# Fitting a nanobody to an SCP-2 family sterol carrier protein

Methionine, phenylalanine and isoleucine offer a binder plenty of nonpolar surface, but little that can fix its orientation. The site considered here, on an SCP-2 family sterol carrier protein from Amphritea, mixes such side chains with polar groups. A binder has to cover the greasy parts without leaving the polar ones short of partners.

Target sequence: MTDIQSLFAQMVGRFDSAAAAGLEAVFQYRLDEGDAYYAAISNGECTLGEGEHDEPSVTLLMDTETFKEVLDGETNGMQAFMAGRIRAEGDIMLATRLETLFPVS

Starting nanobody (VHH) sequence: QVKLEESGGGLVQAGRSLRLSCAASEHLSRFLMMGWFRQAPGKERESVAVIIISNGRTSYADSVKGRFTISRDNAKKTLYLQMNSLKPEDTAVYYCAAIRFTYRQKVSWGQGTQVTVSS

A model of the two together, with the target as the first chain:
Amino acid sequence: MTDIQSLFAQMVGRFDSAAAAGLEAVFQYRLDEGDAYYAAISNGECTLGEGEHDEPSVTLLMDTETFKEVLDGETNGMQAFMAGRIRAEGDIMLATRLETLFPVS
Amino acid sequence: QVKLEESGGGLVQAGRSLRLSCAASEHLSRFLMMGWFRQAPGKERESVAVIIISNGRTSYADSVKGRFTISRDNAKKTLYLQMNSLKPEDTAVYYCAAIRFTYRQKVSWGQGTQVTVSS
């Protein structure tokens, strides 16, 4: 059984602080089973939080399988977004930075 | 209602080049992102190249990196795909796609243009 928090910890562990230079943003995730996590970026650092952030910059909605596929590099996040597997609300342009902030490797 | 019309497909020998065009019915600044997708017989539609209109940042499928280049001409309302060093596995119907810069996500698709690469 895959622990959802461990998937988010893997994502945050990939954080590229150089790609985040000058960025202040909160990326809220909501998965299909009610799991919610956020990545808060400030001063070149990324902090993982559980639950709902009070003021997210963008909220990303997807099922757990889609999250895992993007995290593993099995599908491109922009492709998943255009296919409707990922929905985004808020500052949607920020979502386009996720692949550089949390690279697959 | 946005309209996207692809052109430039055809039959070409492996190793040669083609440039696809996608004419949009409105100014490209109305889009968050545009891209090219392709679908080969018996396969799922797959992303080939995507561009973020506001800043020009691009992303490519691994299978086309270094060979294909996505670009646009805002004055002509046209998206391009330059396809170099074509291979038989590039044979597919190629689709232009766009998402408007709006709160609600909606993808618009063109009708597709056939690209056939012979060995």

Residues are numbered sequentially along each chain, without an antibody numbering scheme. All structures and outcomes here are computed, and none has been checked by experiment.

The target's Met78, Phe81, Met82, Ile92 and Met93 lie in helices, with a short strand from Arg87 to Glu89 between them in sequence. The nanobody meets this surface with its three CDR loops and part of its framework. Each variant is made from and compared with the reference, the best design so far.

## A98P

With A98P, the variant ranks far worse. The binder's Ala98, at the start of CDR3, only grazes the target's Met82, and the proline version has no reliable docked arrangement. Proline restricts the backbone and removes an amide hydrogen, so it may distort the base of the loop.

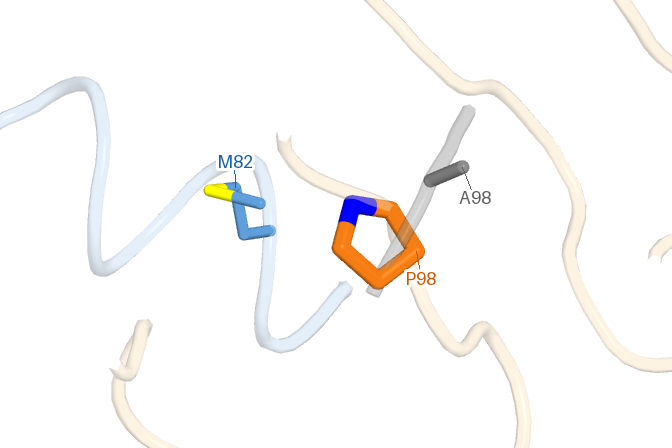
A98P near the target's Met82, with the old side chain gray, the new one orange and target residues blue. Only one of the repeated predictions is pictured each time, with dashes for its possible hydrogen bonds; the text follows the consensus of the predictions, so the two can differ.

## L32V

L32V improves the modelled interface and becomes the reference. In CDR1, leucine rests against the target's Ile92 and Met93, while valine reaches only Ile92. Elsewhere, the backbones of the binder's Tyr60 and Gln105 gain hydrogen bonds to the target's Gln79 and Ala88, respectively. The shorter side chain may let the whole nanobody settle more comfortably.

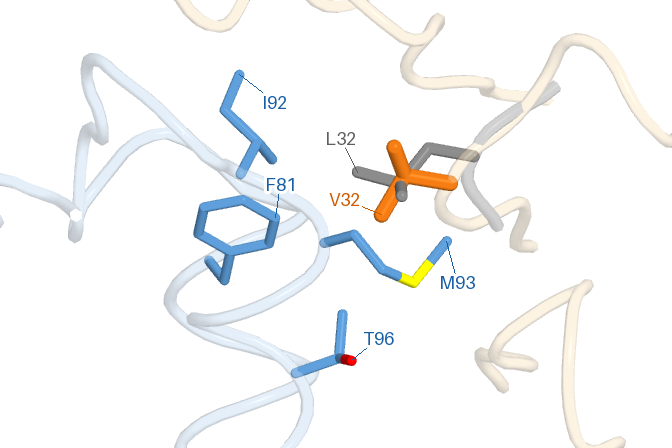
L32V with the target's Phe81, Ile92, Met93 and Thr96.

## G35S and Q105Y

Together, G35S and Q105Y rank worse, and the complex cannot be placed with confidence. The binder's Gly35 sits at the edge of the target's Met82. In CDR3, Gln105 lies against the target's Phe81 and hydrogen-bonds to the backbone of Phe81, Ile86 and Ala88. Tyrosine is unlikely to reproduce that amide's bonding pattern, though serine might also crowd its neighbours.

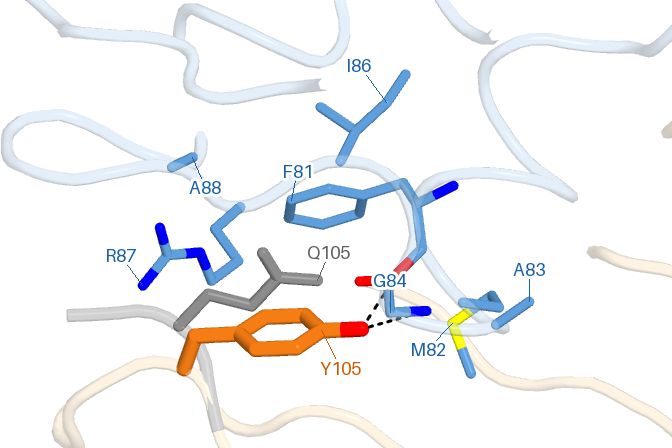
Q105Y with the target's Phe81, Met82, Ile86, Arg87 and Ala88.

## I99T and Q105W

The interface deteriorates sharply with I99T and Q105W, again leaving no dependable pose. The binder's Ile99, in CDR3, covers the target's Phe81 and Met82, so threonine would bring a hydroxyl to a nonpolar spot. Tryptophan replaces the backbone-bonding glutamine with a bulky ring. Either change could be responsible.

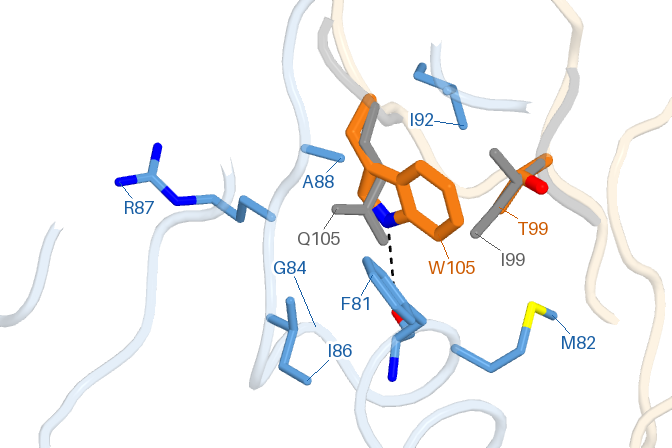
I99T and Q105W near the target's Phe81, Met82, Ile86 and Ala88.

## S59D and F101L

S59D with F101L leaves the ranking about level, and neither is kept. At position 59 in CDR2, aspartate preserves serine's hydrogen bonds to the target's Asn76 and Gln79. In CDR3, leucine meets the target's Met93 as phenylalanine does. Each replacement appears able to do its predecessor's job.

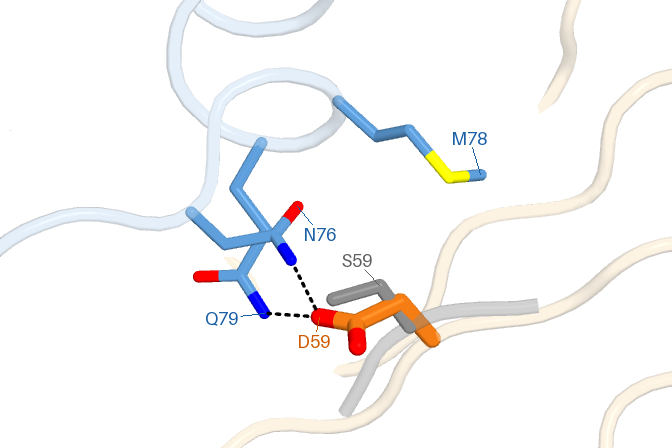
S59D with the target's Asn76, Met78 and Gln79.

## I99M

I99M ranks better and is carried forward. The binder's new methionine touches the same target residues as isoleucine, Phe81 and Met82, so the contacts alone do not explain the gain. A flexible, unbranched chain plausibly moulds to them more closely.

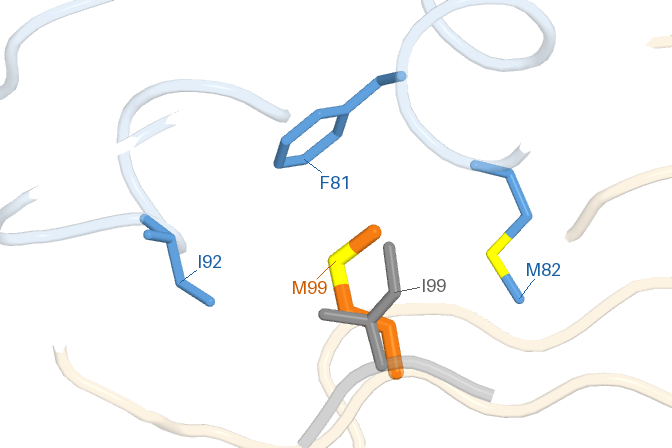
I99M with the target's Phe81, Met82 and Ile92.

## V50A and R100E

Combining V50A and R100E makes little difference, and the reference stands. In CDR2, Val50 nestles against the target's Met78, Gln79 and Met82, whereas alanine just brushes Met78. The binder's Arg100 hardly reaches the target, and glutamate makes no lasting contact. The binder's Ser59 and Gln105 each lose a hydrogen bond as well. The contacts do not explain why these losses cost so little.

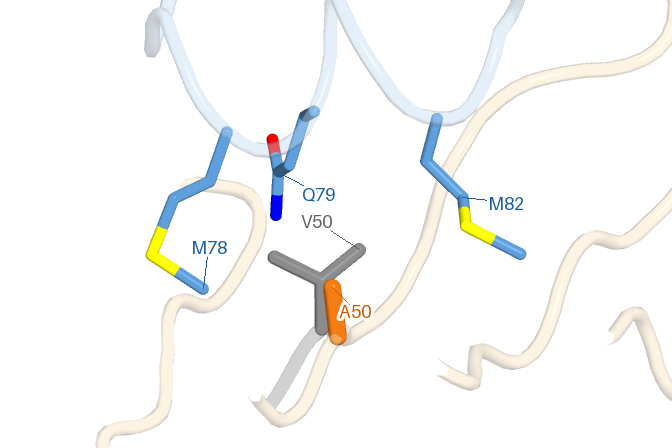
V50A with the target's Met78, Gln79 and Met82.

## M33I and M34I

The variant carrying M33I and M34I ranks far worse and has no trustworthy pose. In CDR1, Met33 spreads across the target's Met78, Phe81, Met82 and Thr96, while Met34 is peripheral. A shorter, branched isoleucine may fail to span that patch, although the change at position 34 could instead disturb the nanobody's own packing.

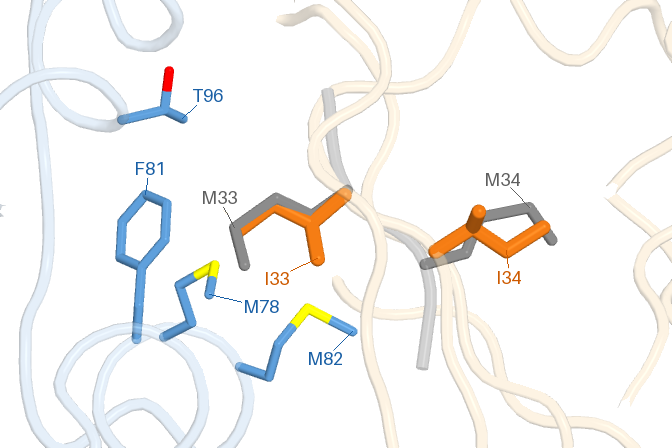
M33I and M34I with the target's Met78, Phe81, Met82 and Thr96.

## R57M

R57M ranks about the same and is not retained here. Arginine, in CDR2, forms a salt bridge with the target's Glu99 and touches its Thr100. Methionine gives these up and leans on the target's Met78. New nonpolar contact seems to offset the lost charge pair.

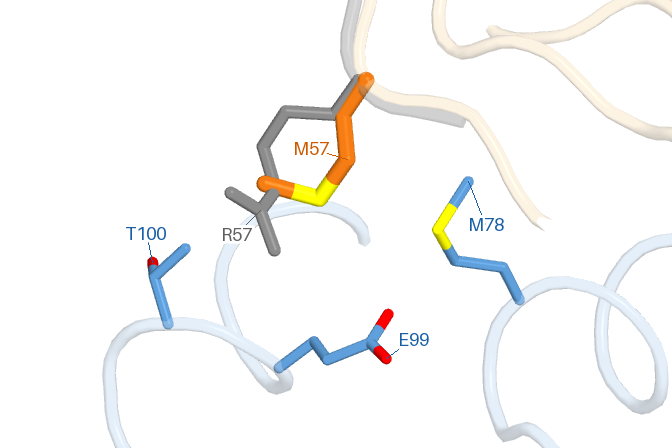
R57M with the target's Met78, Glu99 and Thr100.

## I52Y and V107I

The modelled interface improves with I52Y and V107I, and both enter the reference. Tyrosine in CDR2 keeps isoleucine's contacts with the target's Met78 and Thr96 and extends to Phe81. In CDR3, Ile107 sits firmly on the target's Met82, which valine only skims. The binder's Arg57 also reaches Met78, while Gln105 loses its hydrogen bond to the Phe81 backbone. Fuller coverage of the nonpolar patch is a likely cause, but the two contributions cannot be separated.

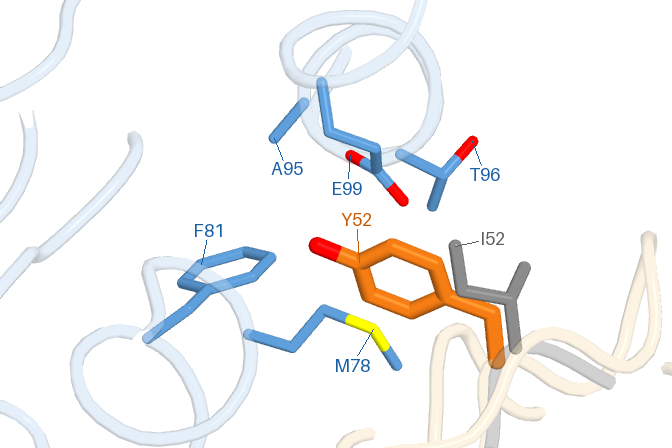
I52Y with the target's Met78, Phe81, Ala95, Thr96 and Glu99.

## Y52F

Y52F ranks far worse. The binder's ring still meets the target's Met78 and Thr96 but loses Phe81. Only a hydroxyl has been removed, so an aromatic ring alone is evidently insufficient in the model. The hydroxyl may help position the ring, though the reference shows no steady hydrogen bond from it to the target.

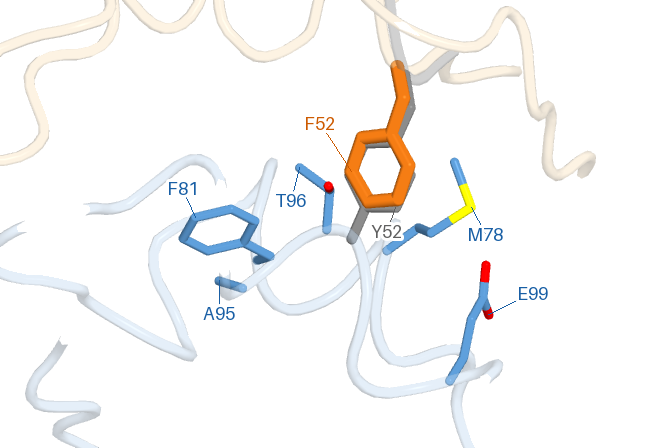
Y52F with the target's Met78, Phe81, Ala95, Thr96 and Glu99.

## N55Y and T102P

N55Y and T102P bring a large deterioration, with no confidently modelled complex. The binder's Asn55, in CDR2, is marginally in contact with the target's Thr96, as is Thr102, in CDR3, with Gly90 and Ile92. Such light contacts explain little. Proline may bend CDR3 unfavourably, or tyrosine may be too large.

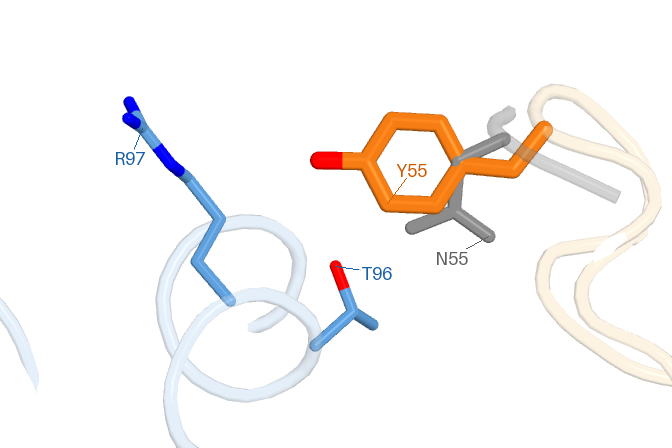
N55Y with the target's Thr96 and Arg97.

## Y52F and Y103A

Pairing Y52F with Y103A also ranks far worse. Phenylalanine again loses the target's Phe81. In CDR3, Tyr103 lies along the target's Glu89 and Gly90 and forms a backbone hydrogen bond with Gly90, whereas alanine makes only faint contacts. The binder's Gln105 regains its bond to Phe81 but leaves Arg87. Because Y52F alone causes a large drop, the cost of Y103A remains uncertain.

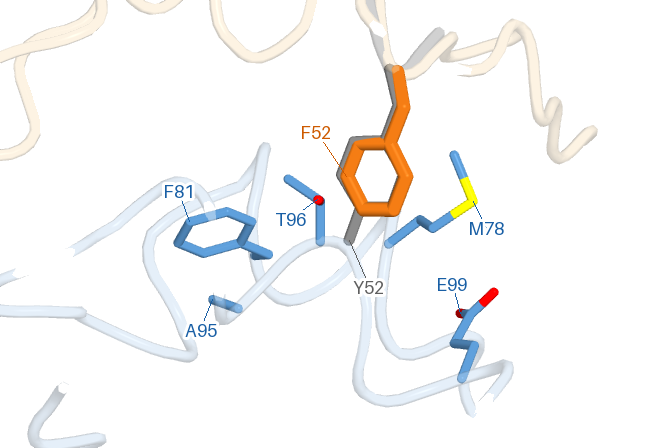
Y52F, in the variant that also carries Y103A, with the target's Met78, Phe81, Ala95, Thr96 and Glu99.

## R57M and F101R

With R57M and F101R, the variant ranks far better and takes over as the reference. The binder's Met57 packs against the target's Met78 and Glu99, and the salt bridge is gone. Glu99 now accepts a hydrogen bond from the binder's Tyr52. Arg101 keeps phenylalanine's contact with the target's Met93 but loses Ile92.

R57M was neutral before Tyr52 arrived. The gain may therefore come from F101R, from methionine freeing Glu99 for the tyrosine, or from both.

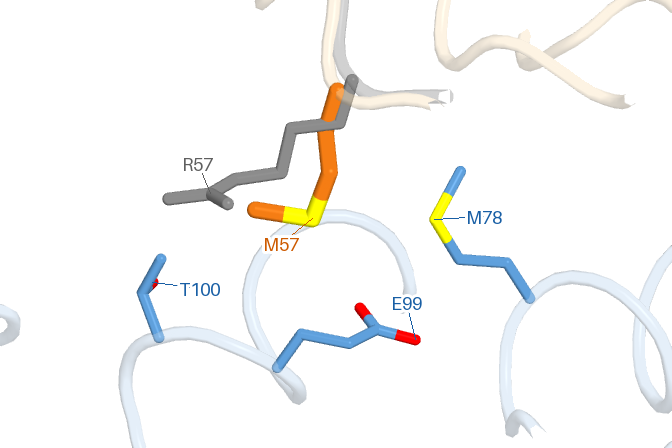
R57M with the target's Met78, Glu99 and Thr100.

## R100Y

R100Y leaves the modelled interface about as good as before and is not adopted. Either side chain at this CDR3 position scarcely reaches the target's Ile92. The binder's Phe37 gains contact with the target's Ala83, and Tyr52 trades the target's Glu99 for a hydrogen bond to the Ala95 backbone. That hydroxyl seems able to use either partner.

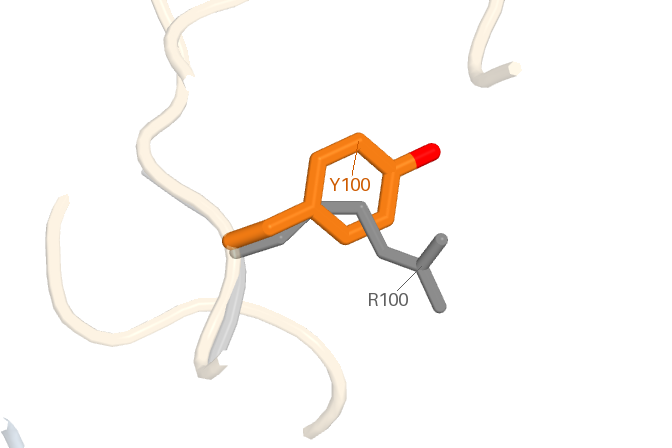
R100Y, with no target residue close enough to be drawn.

## S59T

S59T ranks worse, so serine stays. Threonine keeps the hydrogen bond to the target's Asn76 but loses the one to Gln79. The binder's Met33 and Val50 also lose contact with Met78, and its Met99 with Met82. Since aspartate was tolerated in an earlier pair, the likely problem is threonine's branch next to the backbone, which may nudge the surfaces apart.

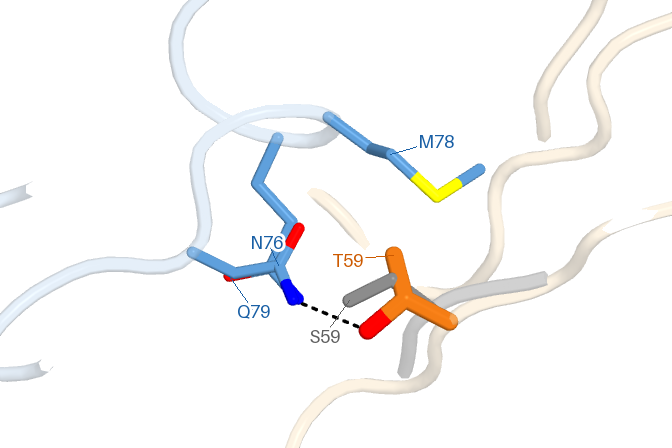
S59T with the target's Asn76, Met78 and Gln79.

## The resulting design

The best design overall carries L32V, I52Y, R57M, I99M, F101R and V107I. It ranks far better than the start, and its interface is predicted with confidence.

Final sequence: QVKLEESGGGLVQAGRSLRLSCAASEHLSRFVMMGWFRQAPGKERESVAVIYISNGMTSYADSVKGRFTISRDNAKKTLYLQMNSLKPEDTAVYYCAAMRRTYRQKISWGQGTQVTVSS

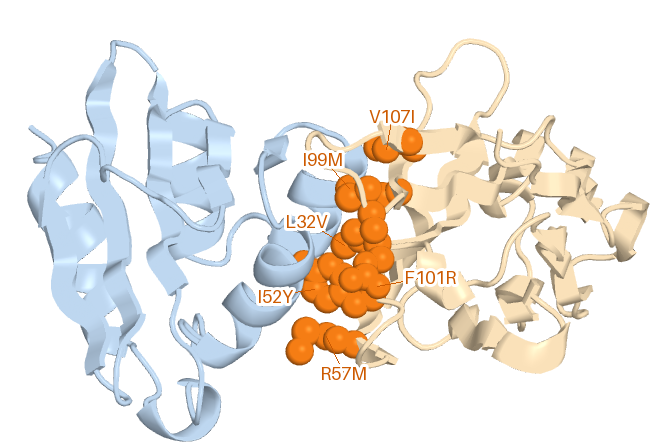
The final complex, with the target pale blue, the binder pale orange and side chains that differ from the start as orange spheres.

## What this target asks of a binder

The predictions favor close nonpolar coverage of the target's Met78, Phe81 and Met82. The binder supplies it through flexible methionines at 33, 57 and 99, supported by Phe37, Val50 and Ile107. Position 52 favors tyrosine, with its ring on this patch and its hydroxyl toward the target's Glu99 or Ala95. Beside the target's Ile92 and Met93, valine is preferred to leucine at 32, and position 101 need not be aromatic.

Around that core, the models favor well-placed polar groups. A small side chain such as Ser59 bridges the target's Asn76 and Gln79. The binder's Tyr103 and Gln105 hydrogen-bond to the target backbone between Ile86 and Gly90, and its Arg104 pairs with Glu89. Binder position 100 appears permissive.

The clearest changes to avoid are proline at 98, phenylalanine at 52 and threonine at 59. Large aromatics at 55 or 105, isoleucine at 33 or 34, serine at 35, threonine at 99 and proline at 102 also deserve caution, although they fared poorly only in pairs.